# A nanobody against a nuclear transport factor 2 family protein

The target is a nuclear transport factor 2 family protein from Pseudonocardiaceae, or possibly one domain of it.

Target sequence: MGSLGELAAAHVRRFNEAVRTGDWSTFADGFTEDATVTFTGPPVPAMAGRAAIEAGYRSAPPDDTITALATREAGDQVEVAYAWDKAPGELAGTMTLQVANGLITRLAVRLD

Starting nanobody: QVQLQESGGGLVQAGGSLRLSCAASGTTVNILSMGWYRQAPGKERELVAGIDENGNTGYADSVKGRFTISRDNAKNTVYLQMNSLKPEDTAVYYCAVFVNDPSSSRSNYYYWGQGTQVTVSS

Predicted structure:
């Protein structure tokens, strides 16, 4: 597994821990200060900056954890197809991560 | 089973205003966010505006300062006030909702309405 794949797995672990604990500040530490998170499908506005990412997830936290179904590296980014743990094995969406210096600079989530 | 009913679209001259509304019915679940996407011919669907259950809002850059989103939680209804309309705002506008239904096998999922046409003539 390449270093992008390891960073994506770490992101999934940070997401799941935040869901379990309510601690979204540790989740946000995985992002660069100027990182963005975008969503396609739901009416969730883009989050620009680490502080906005923390605030956005804290304000409307997901109520389930996720499991990676497949991970693919493509150039300078990694894609993760995932399932919600309440519906295991069923594709919920795809995350695309871009990284720099071990931190996420862009996360794009397309919900299926 | 969430059902979405959009209204308020139509034809308007540039510089004019329209107010879209969308009522969500048939749900016993928590509606986490409501909002509007649009799709112009030959273009990808884009998020126009969203509003979460606490009233926090976000807008596409192209509509900031001209469009205002609001919601009435008692009626499960979202509104989009569109002012200073431009021809480039012409699109089908889709109501969207993001929900949490703990009784479902799927958590945190979304619905889109059928869409309402907005046409802005120059």
């Amino acid at each position: 597994m390449g270093s992008l794949g390891e960073l994506a797995a770490a992101h999934v672990r940070r997401f799941n821990e935040a869901v379990r604990t309510g601690d979204w500040s540790t989740f946000a530490d995985g992002f660069t200060e100027d990182a963005t998170v975008t969503f396609t499908g739901p009416p969730v506005p883009a989050m620009a900056g680490r502080a906005a990412i923390e605030a956005g997830y804290r304000s409307a936290p997901p109520d389930d954890t996720i499991t990676a179904l497949a991970t693919r590296e493509a150039g300078d980014q990694v894609e993760v197809a995932y399932a919600w743990d309440k519906a295991p094995g069923e594709l919920a969406g795809t995350m695309t991560l871009q990284v720099a210096n071990g931190l996420i600079t862009r996360l794009a989530v397309r919900l299926d | 089973q969430v059902q979405l009913q959009e209204s308020g679209g139509g034809l308007v001259q540039a510089g004019g205003s329209l107010r879209l509304s969308c009522a969500a019915s048939g749900t016993t679940v928590n509606i986490l966010s409501m909002g509007w996407y649009r799709q112009a011919p030959g273009k990808e669907r884009e998020l126009v505006a969203g509003i979460d259950e606490n009233g926090n809002t976000g807008y596409a850059d192209s509509v900031k300062g001209r469009f205002t989103i609001s919601r009435d939680n008692a009626k499960n209804t979202v509104y989009l006030q569109m002012n200073s309309l431009k021809p480039e705002d012409t699109a089908v506008y889709y109501c969207a909702v993001f929900v949490n239904d703990p009784s479902s096998s799927r958590s945190n999922y979304y619905y889109w309405g059928q869409g309402t046409q907005v046409t802005v003539s120059s």

The site includes a proline-rich target loop from Gly41 to Pro45, a stretch from Ser59 to Asp63, and the terminal Leu111 and Asp112. The nanobody meets it with framework residues and its three binding loops, CDR1, CDR2 and CDR3. Numbering runs sequentially along each chain, without an antibody scheme.

All structures and binding changes here are computed, not measured. Each step alters the current lead, the best design so far, beginning with the starting nanobody.

## CDR3 and its neighbours

Does replacing glycine 58 with aspartate, arginine 106 with leucine and tyrosine 110 with glutamine strengthen binding? Gly58 grazes target Pro45, and Arg106 target Glu90 and Ala92. Tyr110 lies against target Gly41, Pro42, Leu111 and Asp112, hydrogen-bonding to the backbone of the last two.

No, predicted binding gets much weaker, and no reliable pose emerges. Losing the broad aromatic contact is a plausible cause, though the replacements cannot be separated.

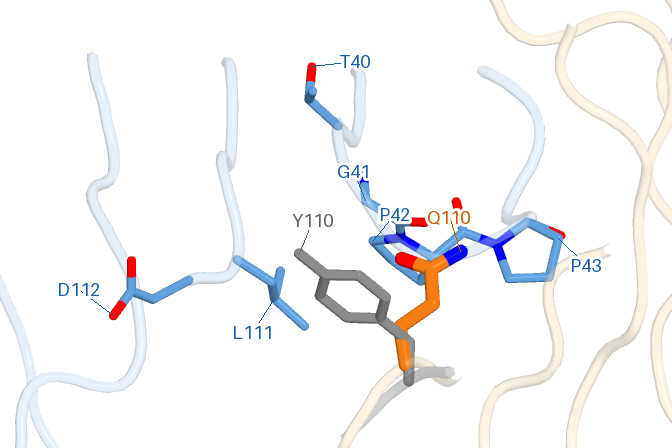
Tyrosine 110 to glutamine is overlaid on the earlier pose, with the old side chain gray, the new one orange, and target residues including Gly41, Pro42 and Leu111 blue. Throughout, dashed lines are the polar contacts of just the one model drawn; some don't hold up in repeat predictions, and the text doesn't count them.

Does changing serine 107 to aspartate make this a weaker binder? The serine hydrogen-bonds to target Asp63.

Yes, a far weaker one in the model, which cannot place it confidently. A negative charge probably repels Asp63 where a hydroxyl could donate a hydrogen bond.

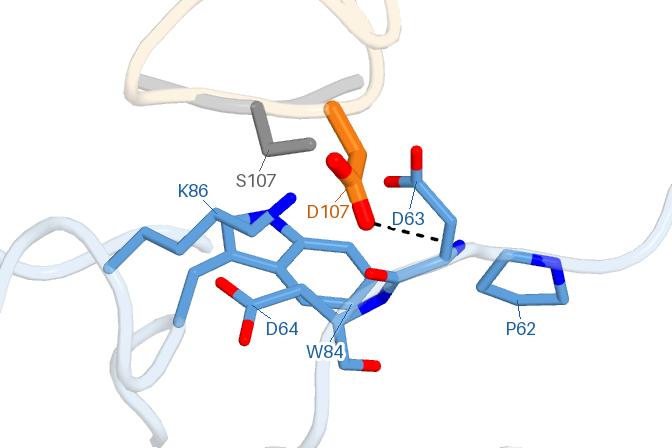
Serine 107 to aspartate is shown near target Asp63, Asp64 and Trp84.

Does the variant with valine 97 to isoleucine and tyrosine 110 to alanine hold on more tightly? Val97 only brushes target Pro43, while Tyr110 spans the target's Gly41 loop and terminal residues.

Seemingly not; its predicted grip loosens greatly and its pose is uncertain. Removal of the tyrosine ring is again suspect, but again it is not tested alone.

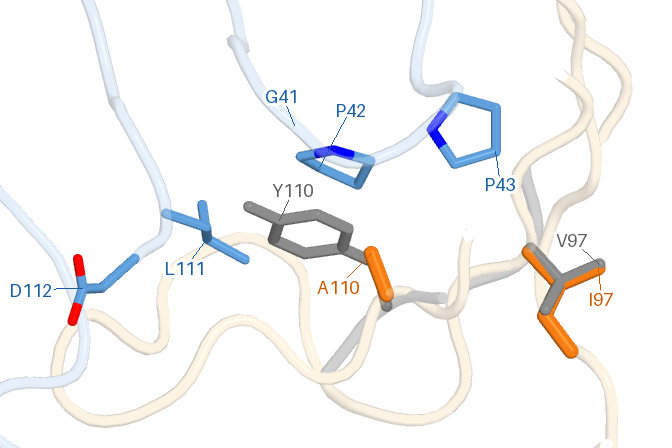
Tyrosine 110 to alanine and valine 97 to isoleucine are overlaid on the earlier pose near target Pro42, Pro43 and Leu111.

Do methionine 34 to tyrosine, glycine 50 to tyrosine and asparagine 108 to phenylalanine strengthen binding? The originals touch the target only lightly: Met34 at Pro43, Gly50 at Pro43 and Pro45, and Asn108 at Pro62, Asp63 and Trp84.

No, computed binding falls sharply, with no dependable pose. Three added rings may crowd the interface or disturb the nanobody's fold.

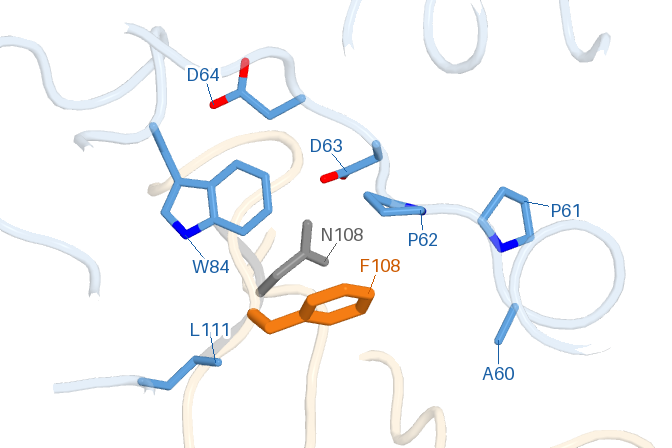
Asparagine 108 to phenylalanine is overlaid on the earlier pose beside target Pro62, Asp63 and Trp84.

## CDR2 beside target Pro45

Is the binder weaker after changing glycine 58 to serine? This glycine scarcely reaches target Pro45.

Not weaker; predicted to be stronger, in fact, and this becomes the current lead. Ser58 rests against target Pro45 and hydrogen-bonds to the backbone of Ala46, while binder Asp52 also settles against Pro45. A small polar side chain seems to bridge a gap here.

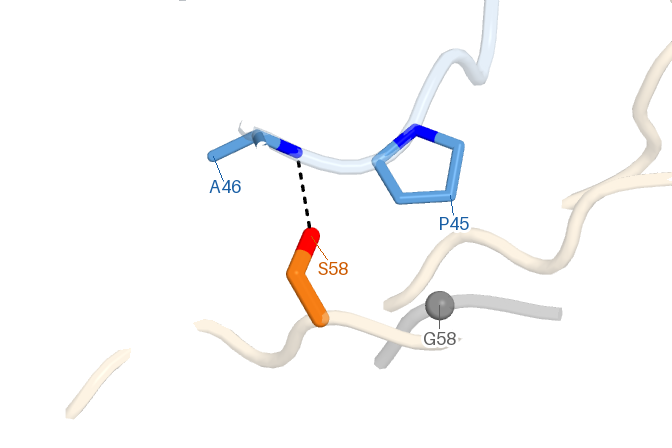
Glycine 58 to serine is shown with target Pro45 and Ala46.

Does the aspartate 52 to serine variant hold the target more tightly? Asp52 now leans on target Pro45.

Seemingly not; its modelled grip is far looser. Ser52 still meets Pro45, but binder Ser58 loses its bond to target Ala46. The smaller residue may support CDR2 less well, although these contacts hardly explain so large a drop.

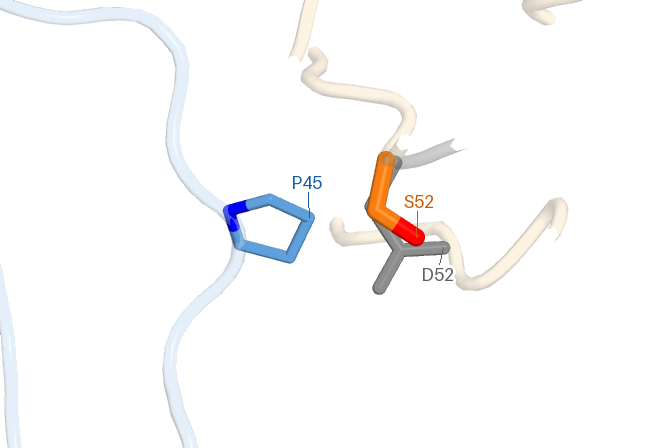
Aspartate 52 to serine is shown beside target Pro45.

Does serine 58 to alanine strengthen binding? The serine contacts target Pro45 and bonds to the backbone of Ala46.

No, binding is expected to be much weaker, and the pose becomes unreliable. The hydroxyl appears useful, though its absence is an incomplete explanation, since the starting glycine also lacks one.

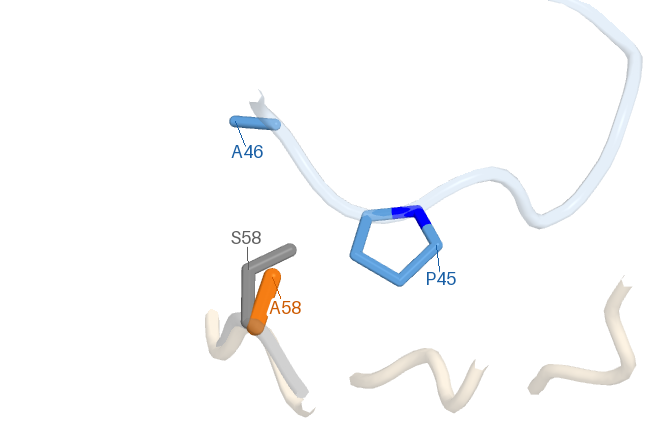
Serine 58 to alanine is overlaid on the earlier pose by target Pro45 and Ala46.

## CDR1 and the adjoining loops

Do serine 33 to threonine, threonine 57 to alanine and serine 107 to proline make a weaker binder? Ser33 bonds to the backbone of target Pro43, Thr57 skims target Pro45, and Ser107 bonds to target Asp63 while touching Trp84.

Yes, far weaker by prediction, with no settled placement. Proline removes a hydrogen-bond donor and constrains the backbone, which could distort CDR3, but the other replacements may contribute.

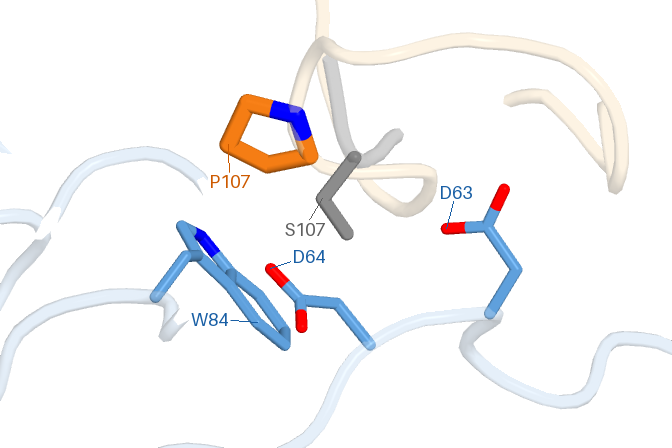
Serine 107 to proline is shown with target Asp63, Asp64 and Trp84.

Is the hold tighter with serine 33 to lysine, glutamate 53 to proline and serine 58 to phenylalanine? The serines bond to the target backbone at Pro43 and Ala46 respectively, and Glu53 just reaches target Ser59.

Seemingly not; the computed grip loosens greatly, leaving no trustworthy pose. Large side chains may not fit where the two serines approach the target loop.

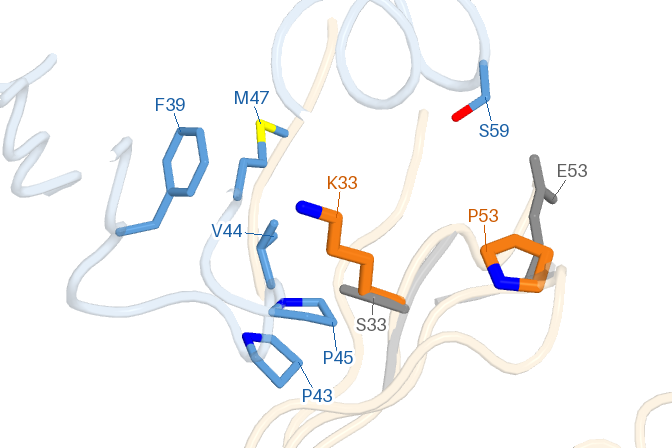
Serine 33 to lysine and glutamate 53 to proline are overlaid on the earlier pose near target Pro43, Val44 and Ser59.

Does leucine 32 to tryptophan strengthen binding? The leucine sits against target Ala60.

No, predicted binding gets much weaker, and the model finds no convincing arrangement. Both side chains are hydrophobic, so tryptophan's size and shape are the likelier problem.

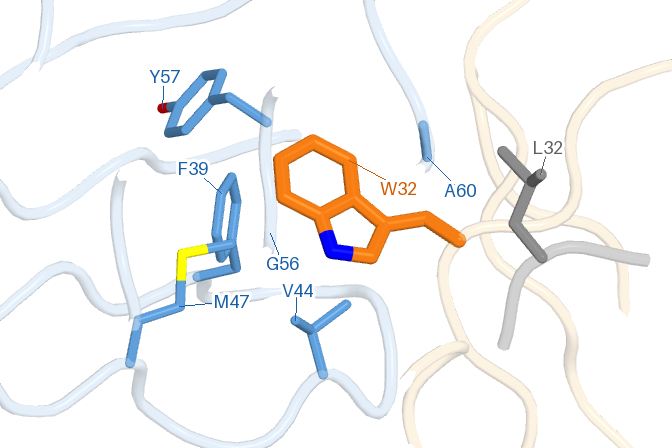
Leucine 32 to tryptophan is shown among target Val44, Met47, Tyr57 and Ala60.

Might glycine 50 to leucine make this a weaker binder? Gly50, at the start of CDR2, has only glancing contact with target Pro43 and Pro45.

Yes, a much weaker one in the prediction, without a clear pose. Having no side chain here probably leaves room for the target loop.

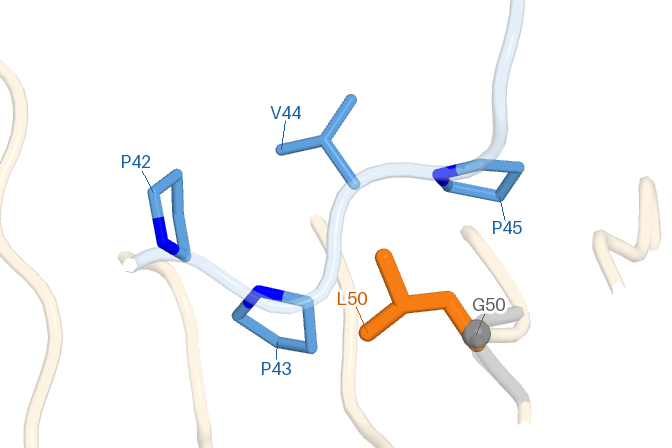
Glycine 50 to leucine is overlaid on the earlier pose against target Pro42 through Pro45.

## Around target Ser59 to Asp63

Does the variant with glutamate 53 to proline and asparagine 108 to glutamine hold on more tightly? Glu53 grazes target Ser59, and Asn108 skirts target Ala60 through Asp63.

Seemingly yes; predicted binding improves, and both replacements enter the current lead. Pro53 nestles against target Ser59 and Ala60. Gln108 bonds to the backbone of target Ala60 and touches Pro62 and Trp84. Proline's rigidity and glutamine's longer reach may both help.

Elsewhere, binder Asn54 bonds to target Ser59, and binder Asn100 to the backbone of target Pro61. Binder Ser33 trades its bond to target Pro43 for contact with Val44. Binder Tyr37 loses its packing against target Gly41, and binder Ser58 its bond to target Ala46, so that bond appears dispensable here.

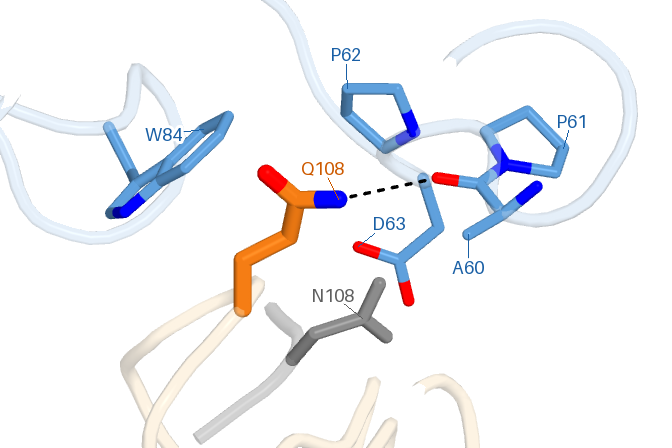
Asparagine 108 to glutamine is shown with target Ala60, Pro62 and Trp84.

Does proline 53 to aspartate strengthen binding? The proline ring lies against target Ser59 and Ala60.

No, modelled binding gets weaker. Asp53 makes no lasting target contact, and binder Asn100 loses contacts with target Pro61 and Asp63, although binder Ser33, Tyr37 and Ser58 return to their earlier interactions. A compact ring seems to suit this patch better than a carboxylate.

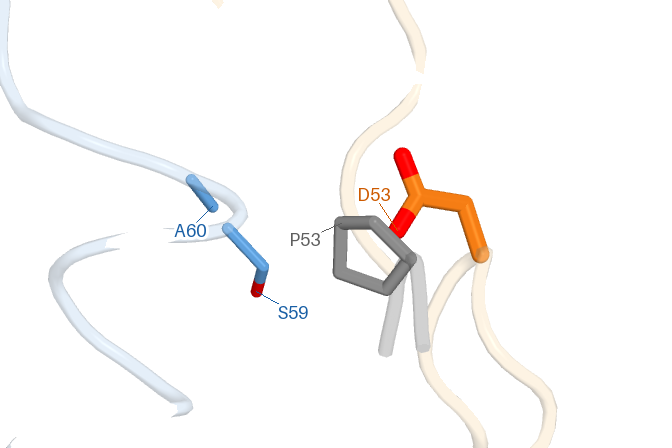
Proline 53 to aspartate is shown beside target Ser59 and Ala60.

Is the binder weaker with leucine 32 to proline, glycine 35 to serine and serine 107 to glycine? Leu32 meets target Ala60, and Gly35 brushes target Pro43. Ser107 bonds to target Asp63 and, through its own backbone, to target Trp84, which it also rests against.

Yes, it is computed to be far weaker, with its position unresolved. Lost contacts and altered loop flexibility are both plausible causes.

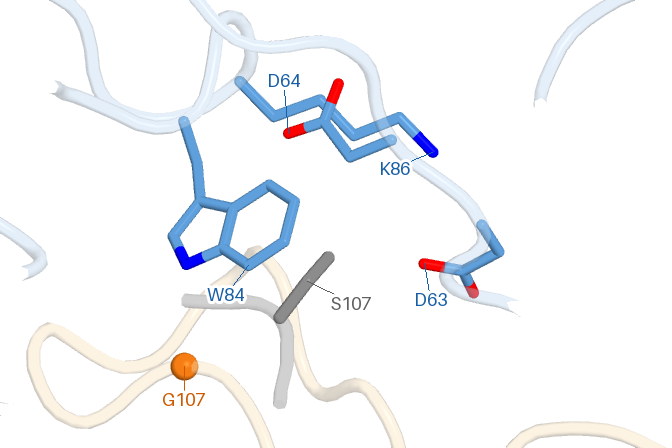
Serine 107 to glycine is shown near target Asp63, Asp64 and Trp84.

## Along the target's proline-rich loop

Do serine 33 to lysine, isoleucine 51 to arginine and serine 107 to phenylalanine tighten the hold? Ser33 touches target Val44, Ile51 lies at the fringe of target Pro43 and Pro45, and Ser107 engages target Asp63 and Trp84.

Seemingly not; the predicted grip is much looser, and no credible pose remains. Added bulk at the serine positions, or a charge replacing a probably inward-facing isoleucine, could be responsible.

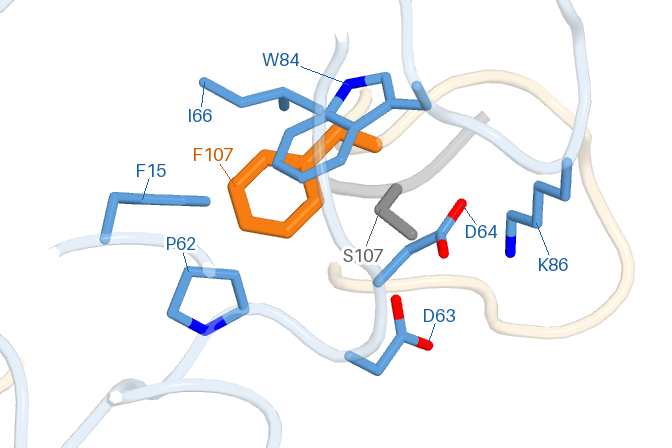
Serine 107 to phenylalanine is overlaid on the earlier pose among target Asp63, Asp64, Trp84 and Lys86.

Do serine 58 to leucine and phenylalanine 98 to valine strengthen binding? Ser58 contacts target Pro45, while Phe98 presses against target Pro42, Val44 and Leu111.

No, expected binding drops steeply, and the placement is doubtful. Valine may leave a hydrophobic gap and leucine may crowd the target loop; this step cannot distinguish the two.

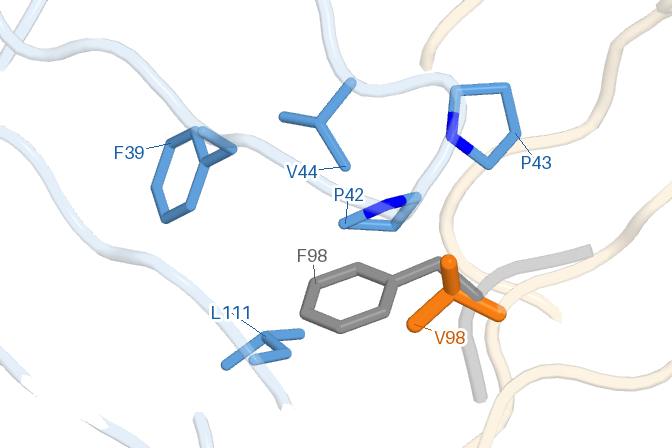
Phenylalanine 98 to valine is shown with target Pro42, Val44 and Leu111.

Would glycine 35 to leucine make a weaker binder? This glycine hardly contacts target Pro43.

Yes, far weaker according to the model, which cannot settle on a pose. As at binder position 50, leucine probably occupies space the target loop needs.

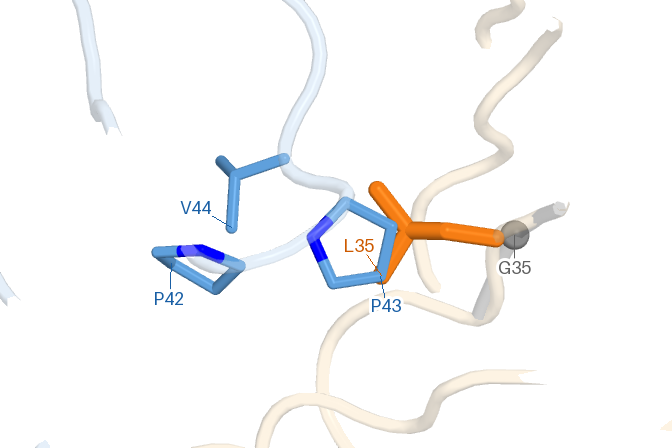
Glycine 35 to leucine is overlaid on the earlier pose by target Pro42, Pro43 and Val44.

Does the isoleucine 51 to leucine variant hold on more tightly? Ile51 makes only faint contact with target Pro43 and Pro45.

Seemingly not; its computed grip loosens greatly. Leu51 keeps those faint contacts, but binder Pro53 no longer rests on target Ser59 and Ala60. Isoleucine's branching may help hold CDR2 in position.

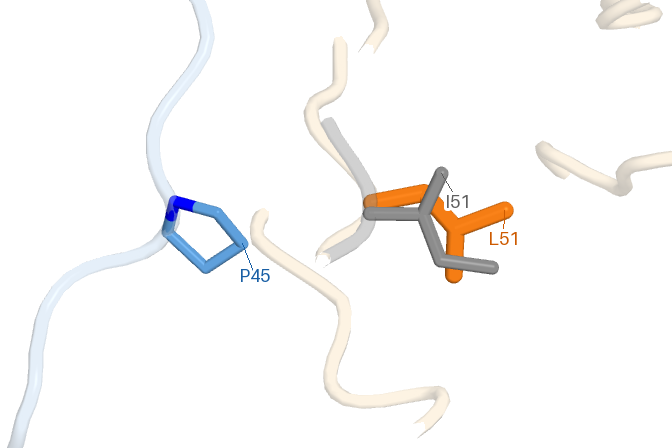
Isoleucine 51 to leucine is shown near target Pro45.

Do serine 33 to threonine, aspartate 52 to phenylalanine and tyrosine 109 to alanine strengthen binding? Ser33 touches target Val44, Asp52 touches target Pro45, and Tyr109 has no consistent target contact.

Yes, they strengthen predicted binding, and all three join the current lead. Phe52 spreads across target Val44, Pro45, Met47, Gly56 and Ala60. Thr33 bonds to the backbone of target Pro43 and meets Val44 and Pro45, while Ala109 has no steady partner. Covering this largely nonpolar patch probably helps, though no replacement is isolated.

Binder Ser58 regains its bond to target Ala46, and binder Asn54 now rests on target Ser59, bonding through its own backbone instead. The bonds from binder Ser107 to target Asp63 and from binder Tyr110 to target Leu111 disappear.

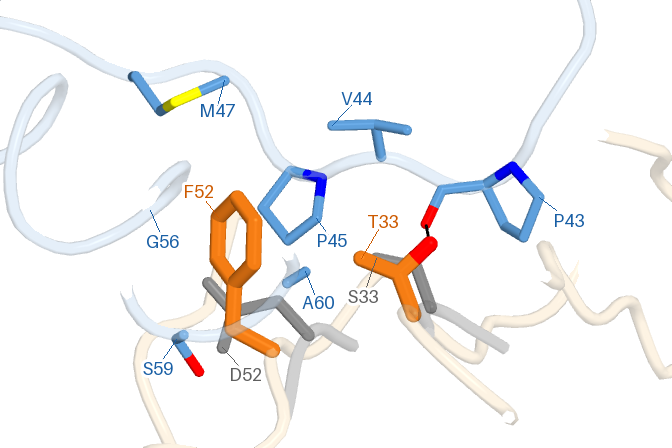
Aspartate 52 to phenylalanine and serine 33 to threonine are shown with target Pro43, Val44, Pro45, Met47 and Ala60.

## The whole interface

The best design is predicted to bind far better than the start. It carries serine 33 to threonine, aspartate 52 to phenylalanine, glutamate 53 to proline, glycine 58 to serine, asparagine 108 to glutamine and tyrosine 109 to alanine.

Final nanobody: QVQLQESGGGLVQAGGSLRLSCAASGTTVNILTMGWYRQAPGKERELVAGIFPNGNTSYADSVKGRFTISRDNAKNTVYLQMNSLKPEDTAVYYCAVFVNDPSSSRSQAYYWGQGTQVTVSS

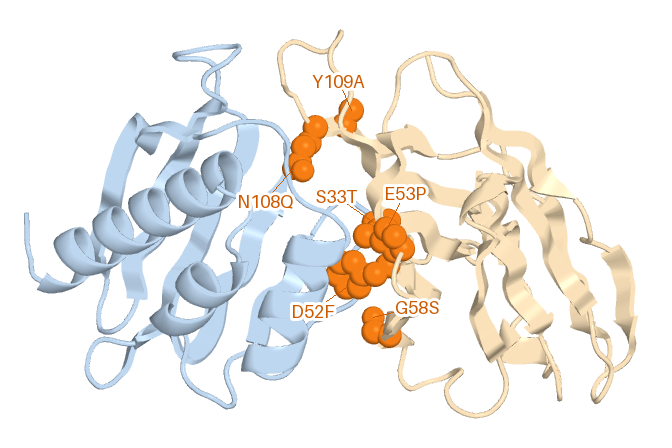
The final complex shows the target in pale blue and the binder in pale orange, with side chains that differ from the start as orange spheres.

The predictions favor aromatic cover for the target's nonpolar surface: binder Phe98 and Tyr110 around target Pro42 and Leu111, and binder Phe52 between target Val44 and Ala60. Binder Leu47 and Ala96 flank target Pro43. Hydroxyl-bearing residues suit the exposed backbone of that loop, as binder Thr33, Tyr37 and Ser58 illustrate, although positions 37, 47 and 96 are never varied.

Beside target Ser59 and Ala60, the favored binder has nonpolar Leu32 and Pro53 with polar Asn54. In CDR3, uncharged polar Asn100, Ser107 and Gln108 meet the patch formed by target Pro61 to Asp64 and Trp84.

The predictions also favor keeping binder Gly35, Gly50 and Ile51, despite their slight contact. Single replacements argue against bulk at either glycine, leucine at 51, tryptophan at 32, serine at 52, alanine at 58, and aspartate at 53 or 107. Combined replacements suggest, less firmly, avoiding lysine at 33, large residues at 58 or 107, and removal of the rings at 98 and 110.